# Variants of a minibinder against ENY2

The target was the transcription and mRNA export factor ENY2.

Target sequence: MTSTTELKNSIQMKLEQTGEYDRLKEHLRQKLIDCGWRDRLKEHTMELIRSKGDTTMTVEQLTQEIIPRGRGTVPDEIKQELLQRIRRFAEQQS

Starting binder sequence: PSEEEFRGMSPEEQLIQLVLAGFLNGGFFDRMAKGALAAYLASKVGEDADRFERELEREYQTLPPEEFDRRVKAVLERLLRKLR

The predicted pose of the binder on its target:
């Protein structure tokens, strides 16, 4: 009997073995740059440093503040594109 | 999707949603965000941010994730020292 976790890991492995996982990563990276997400994250970083004073922040503190903000601001349109590509991939593997 | 939307999905769609969630919540996204932070700091200390970002992109494509994370952390620490 195959669990949901085992099925998820199987699709993940097929994505990696076929190179589709790398293509999805590059697609996401390019889309985030094109939609201005990277520029907005840079602006949030600037505001954070100005408000807190740059000499007191560690790398860990900066990343703990910035990474969740970046993740939370991924546009839904991009998430839907990724979903559709994963779905098409899964259908092709059947 | 909301919990109610998720429960209403077919088992196949639920599985695909879990794969997407794993992709977005994984280390790949965190590495992209750290790269953007490094490029910003490089620009603030007078380094060529565009060249720096291309170099980080190349390293992201070629290095194991742990090695990339270590190198980006070292870069961020150096840039923060220069910024003070």
């Amino acid at each position: 009997m195959t669990s949901t976790t085992e099925l998820k890991n199987s699709i993940q492995m097929k994505l990696e073995q076929t190179g589709e996982y790398d293509r999805l990563k590059e697609h996401l990276r390019q889309k985030l740059i094109d939609c201005g997400w990277r520029d907005r994250l840079k602006e949030h970083t600037m505001e954070l440093i100005r408000s807190k004073g740059d000499t007191t922040m560690t790398v860990e503190q900066l990343t703990q503040e910035i990474i969740p903000r970046g993740r939370g601001t991924v546009p839904d349109e991009i998430k839907q594109e990724l979903l559709q590509r994963i779905r098409r991939f899964a259908e092709q593997q059947s | 999707p909301s919990e109610e939307e998720f429960r209403g999905m077919s088992p196949e769609e639920q599985l695909i949603q879990l794969v997407l969630a794993g992709f977005l919540n994984g280390g790949f996204f965190d590495r992209m965000a750290k790269g953007a932070l490094a490029a910003y700091l490089a620009s603030k200390v007078g380094e060529d941010a565009d060249r720096f970002e291309r170099e980080l992109e190349r390293e992201y494509q070629t290095l194991p994730p742990e090695e990339f994370d270590r190198r980006v952390k070292a870069v961020l620490e150096r840039l923060l020292r220069k910024l003070r």

All structures and effects on binding here were computed predictions, not measurements.

1. The binder mutation Q17L seemed to diminish predicted affinity. Q17, in the binder's second helix, had rested against target L83, and with leucine there the complex could not be modelled reliably. Leucine would seem a natural partner for another leucine, so that contact did not explain the loss. The starting design remained the baseline.

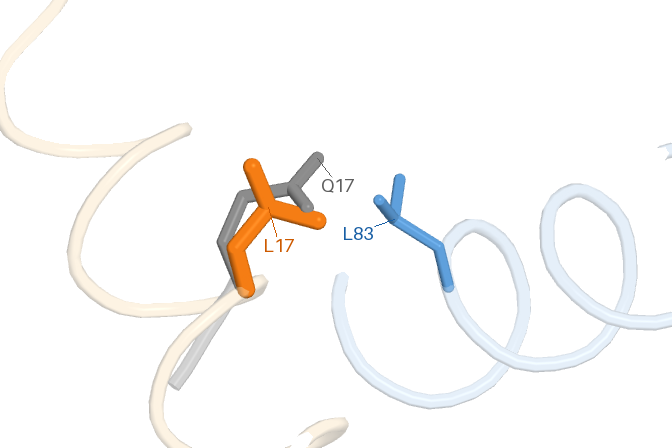
Q17L beside target L83, with the old side chain in gray, the new one in orange and target residues in blue. Here and below, any dashes link polar atoms that lie close in one sampled model; the text goes by what most predictions agree on, which may be fewer bonds.

2. F23I gave a binder predicted to be far better than the baseline. Phenylalanine, also in helix 2, had touched target Y21, L24, K25, L28 and L82, while isoleucine kept only Y21, L24 and K25. Nearby, binder V19 shifted from target I11 to L15, and binder L20 from target I86 to K79. The smaller hydrophobic side chain may have let the helix settle more comfortably. F23I was carried forward.

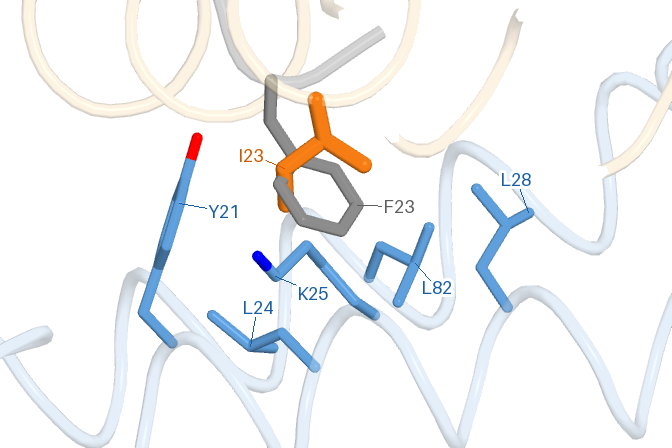
F23I with target Y21, L24, K25, L28 and L82.

3. Relative to the baseline, E57Y with L83V was predicted to bind far worse. E57, in binder helix 4, had formed a salt bridge with target R29, while binder L83, in helix 5, only grazed target I49. The variant had no dependable placement on the target. Losing the charge pair may have mattered, but the two mutations could not be separated, and both were dropped.

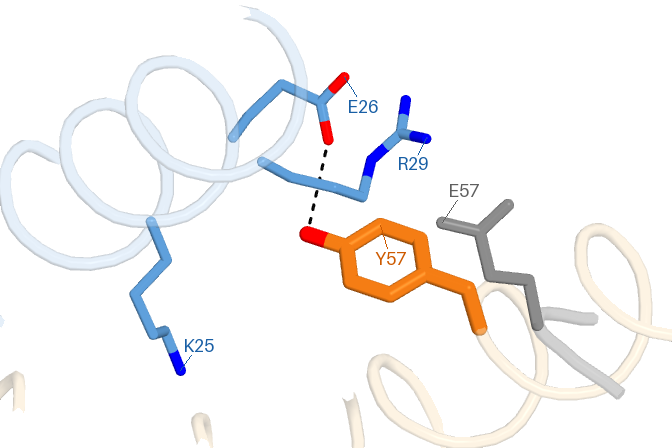
E57Y with target K25, E26 and R29.

4. With F28V, the binder's computed affinity for the target fell. In helix 3, phenylalanine had lain against target K25, and valine reached target L28 and R29 as well. Elsewhere, however, binder L20 lost target K79 and binder K34 lost target I67. Touching more neighbours perhaps could not replace the ring's broad surface, and F28 stayed.

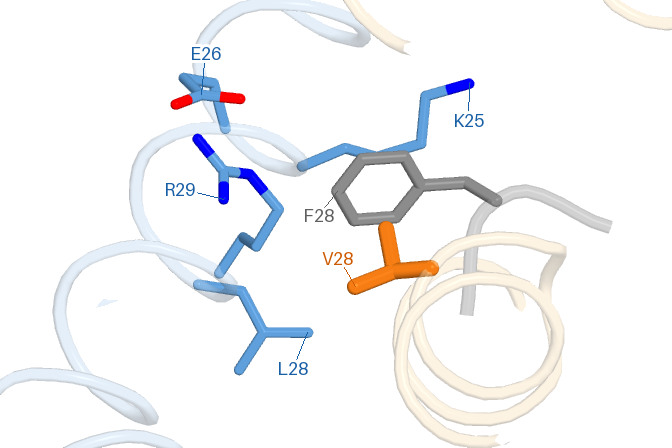
F28V with target K25, E26, L28 and R29.

5. E57D seemed to leave predicted affinity intact. The shorter acid gave up the salt bridge to target R29 and formed one with target R38. One arginine partner apparently served about as well as the other, and the baseline was unchanged.

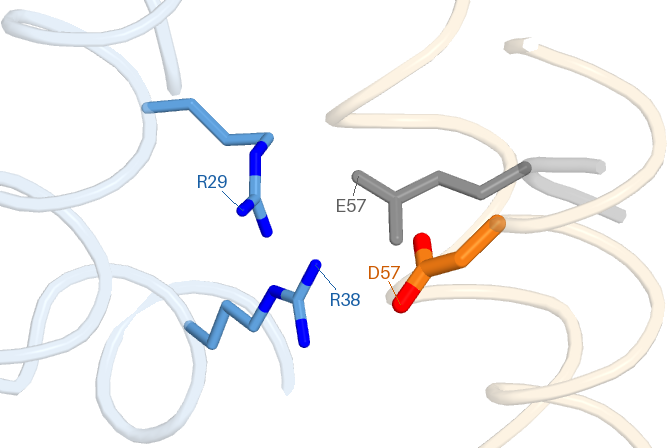
E57D with target R29 and R38.

6. L41Y made what was expected to be a poorer binder than the baseline. This helix 3 leucine had only brushed target I49, and tyrosine found no lasting partner. Next door, binder Y40 lost target T45, so the larger ring may have disturbed the helix's fit indirectly. Leucine was retained.

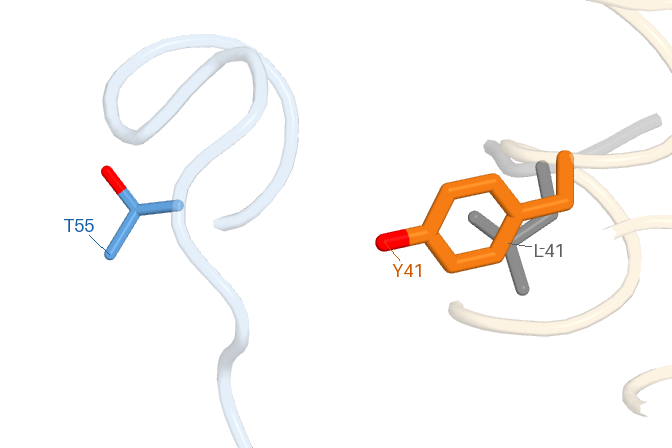
L41Y near target T55, with the old binder laid onto the new pose.

7. Compared with the baseline, A36E with L76V was modelled as binding far worse. Binder A36, in helix 3, had sat against target R38, and binder L76, in helix 5, against target V59. No trustworthy arrangement of the complex emerged. Glutamate might have been too large despite the attractive charge nearby, or valine too short, or both. Neither was kept.

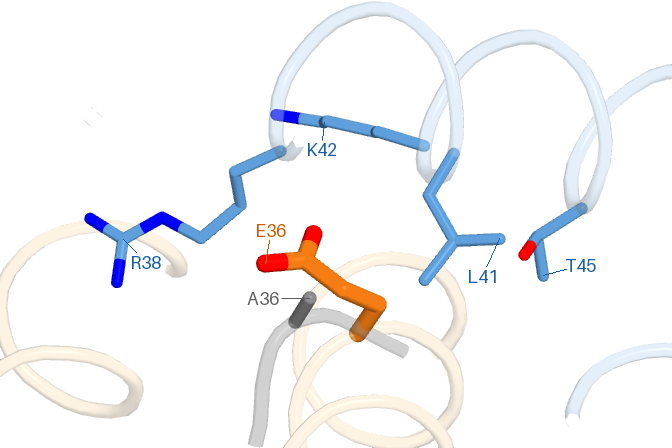
A36E with target R38, L41, K42 and T45.

8. With L76A, predicted affinity fell steeply. Alanine still touched target V59, and binder E57 stopped packing against target R29, modest changes for so large a loss. Leucine's bulk probably buried more hydrophobic surface or supported the binder's own fold. The baseline stood.

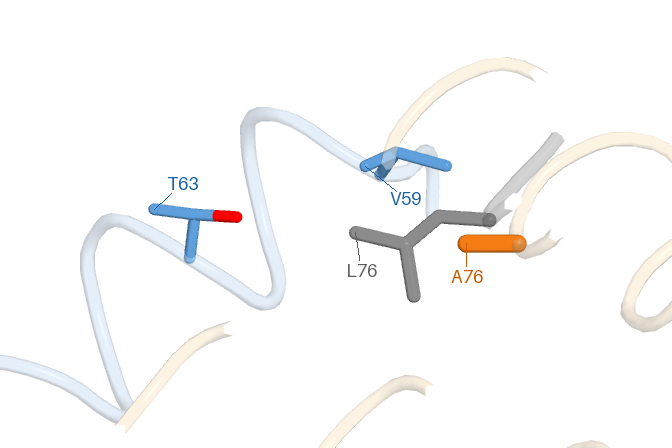
L76A with target V59 and T63.

9. L76Y appeared to diminish computed affinity. Tyrosine spread across target M57, T58, V59 and L62 and hydrogen-bonded to the M57 backbone, but binder E77 and L80 both lost target V59. The ring may have made its contacts at its neighbours' expense. Leucine stayed, having outranked both a smaller and a larger replacement.

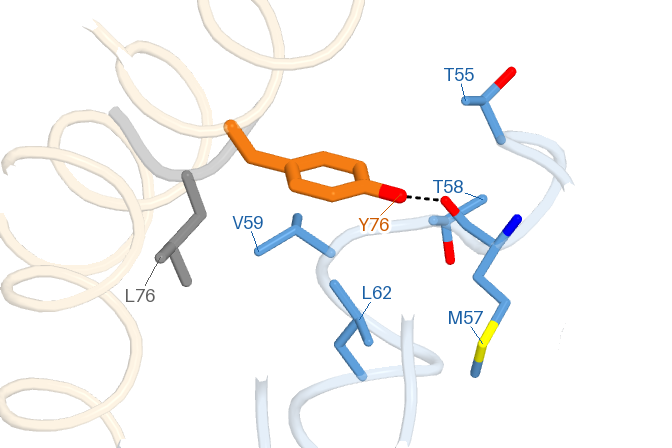
L76Y with target T55, M57, T58, V59 and L62, with the old binder laid onto the new pose.

10. L24Y yielded a binder predicted to be far poorer than the baseline. The backbone of binder L24, in helix 2, had hydrogen-bonded to target R71. Tyrosine lay against target R71 and K79 without that bond, while binder V19, L20 and I23 lost target L15, K79 and L24, respectively. The ring plausibly nudged the helix out of its seat, and the mutation was discarded.

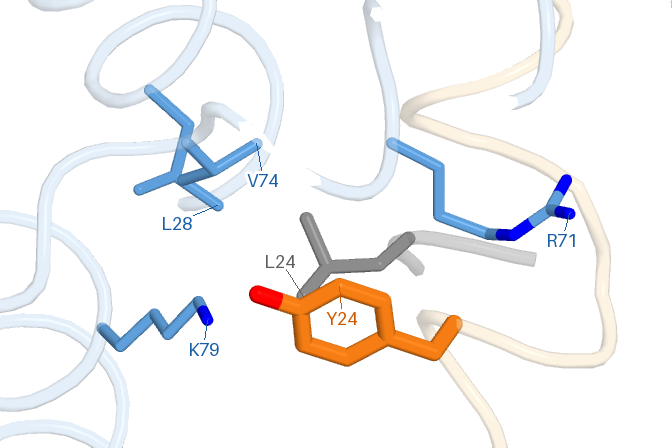
L24Y with target L28, R71, V74 and K79.

11. Relative to the baseline, F29V was predicted to bind better. In helix 3, phenylalanine had contacted target W37, G70, R71 and V74, and valine kept just W37. Meanwhile binder I16, L20 and L24 picked up target A90, I86 and K79, respectively, although other helix 2 contacts lapsed. Removing the ring may have let that neighbouring helix fit better. F29V joined F23I in the baseline.

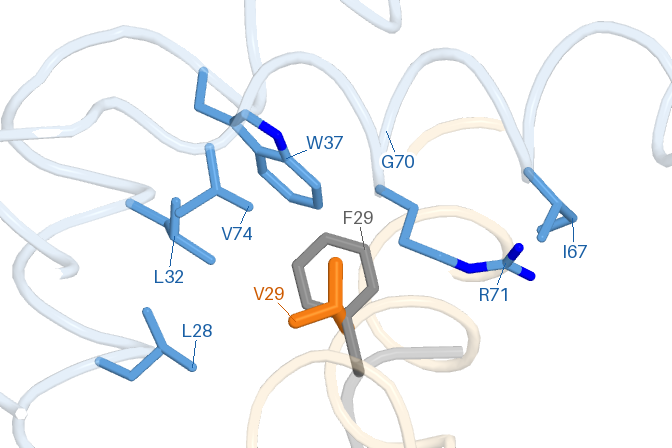
F29V with target L28, L32, W37, I67, G70, R71 and V74.

12. With V19I and N25D, both in helix 2, modelled affinity stayed about where it was. Isoleucine kept valine's contact with target I86 and added target K8, I11 and L15. Asparagine had scarcely reached target R71, and aspartate held no consistent contact. The mutations could have been neutral or could have offset each other, and neither was adopted.

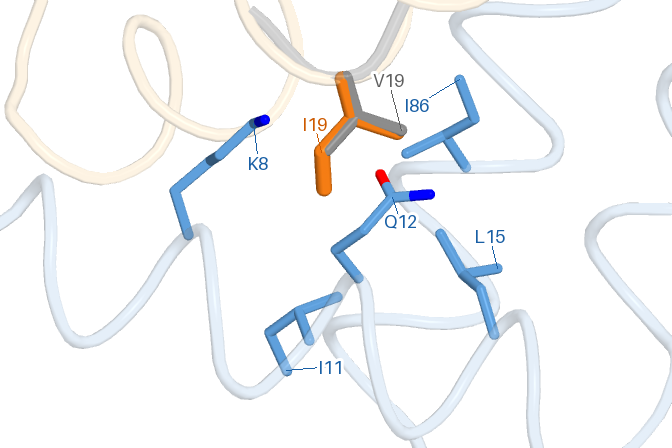
V19I with target K8, I11, Q12, L15 and I86.

13. Y40V seemed to preserve predicted affinity. From helix 3, valine still met target K42, T45 and M46, though it no longer reached target I49. That stretch of target helix apparently did not require an aromatic ring. The baseline kept tyrosine.

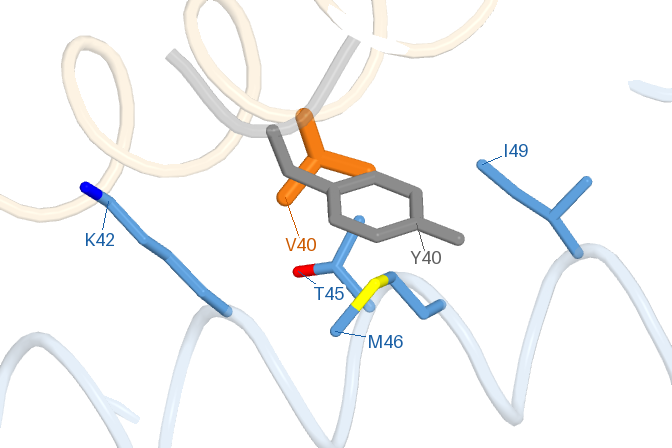
Y40V with target K42, T45, M46 and I49.

14. L15A with R84Q produced a binder expected to be better than the baseline. In helix 2, alanine retained target L7 and K8 but lost I11, and the adjacent binder Q14 gained a hydrogen bond to target T4. At the binder's C-terminus, arginine had touched target T55, whereas glutamine lay against T56 and M57 in the same loop and hydrogen-bonded to the M57 backbone. Either new bond could have helped, so the credit belonged to the pair. Both mutations were carried forward.

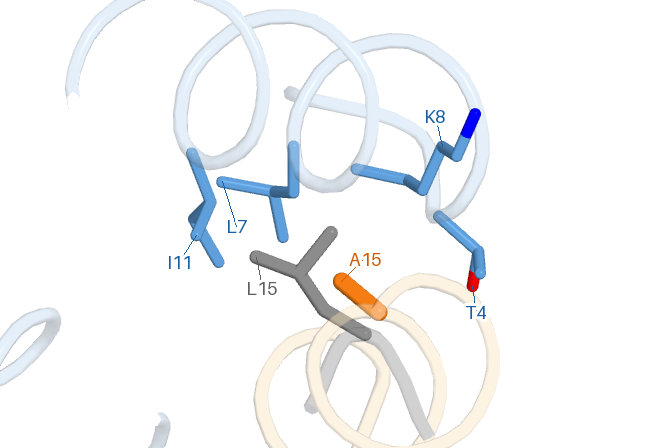
L15A with target T4, L7, K8 and I11.

15. Against this new baseline, Y40V was predicted to bind about the same. Both side chains contacted target K42, T45 and M46, while binder L37 traded target T45 for T63. The ring again looked dispensable, but removing it brought no advantage, and Y40 remained.

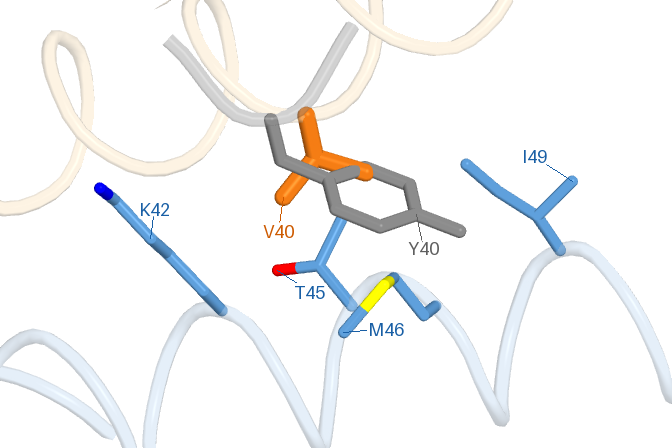
Y40V beside target K42, T45, M46 and I49.

16. With E57D, computed affinity held roughly steady. Glutamate now bridged to both target R29 and R38, whereas aspartate only skimmed R29. Those salt bridges therefore seemed to contribute little, as is common for charge pairs exposed to water. The baseline kept E57.

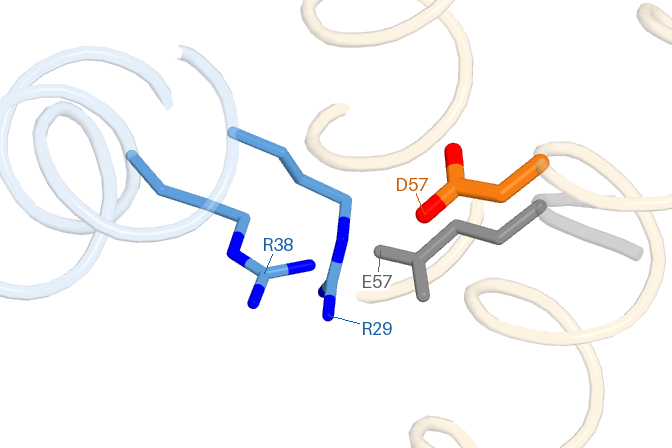
E57D beside target R29 and R38.

17. L24F with L76T seemed to lower predicted affinity. Phenylalanine added target L28, V74 and L82 to leucine's contact with target K79. Threonine still touched target V59, but offered it a smaller, more polar surface. Earlier single mutations had fared poorly at both binder positions, so either could have been responsible, and neither was kept.

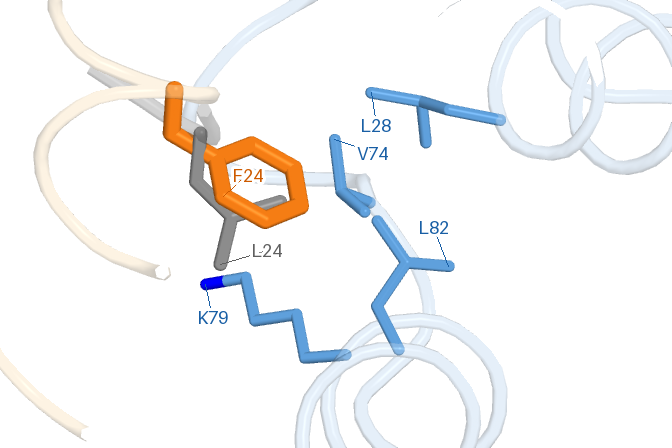
L24F with target L28, V74, K79 and L82.

The best design overall carried L15A, F23I, F29V and R84Q. It was predicted to bind far better than the start, with a confidently modelled interface.

Final binder sequence: PSEEEFRGMSPEEQAIQLVLAGILNGGFVDRMAKGALAAYLASKVGEDADRFERELEREYQTLPPEEFDRRVKAVLERLLRKLQ

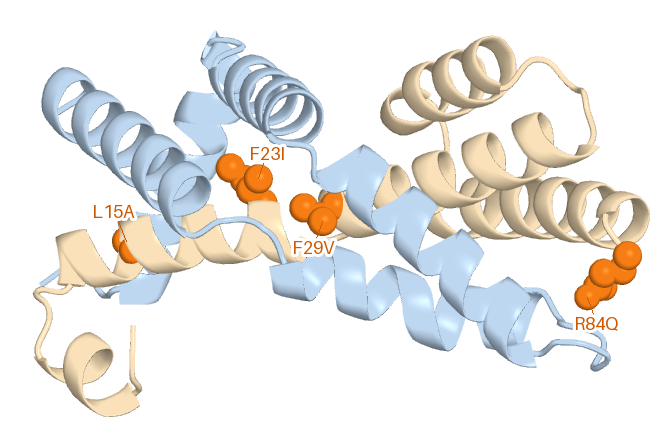
The whole final complex, with the target in pale blue, the binder in pale orange and the side chains that differ from the start as orange spheres.

Taken together, the predictions favored a largely hydrophobic face with carefully sized side chains. In binder helix 2, I16, V19 and L20 gathered around target I86, I23 met target Y21 and L24, and binder L24 met target K79. In helix 3, F28 covered target K25, L28 and R29, while binder V29, M32 and A33 flanked target W37. In helix 5, L76 and L80 held target V59.

On the binder, branched aliphatic residues were preferred to phenylalanine at positions 23 and 29, but position 28 did better with its ring, and positions 24 and 76 did best with leucine. Alanine at 15 and glutamine at 84 were favored as a pair. Binder E13, D30 and E53 paired with the target's basic residues, although their importance went untested. Position 40 tolerated valine, and position 57 tolerated aspartate.

The predictions argued against tyrosine at binder positions 24, 41 and 76, leucine at 17, and shrinking 28 or 76. A36E and E57Y remained suspect, having appeared only in losing pairs. Above all, they favored the fit of the whole interface over the reach of any one side chain.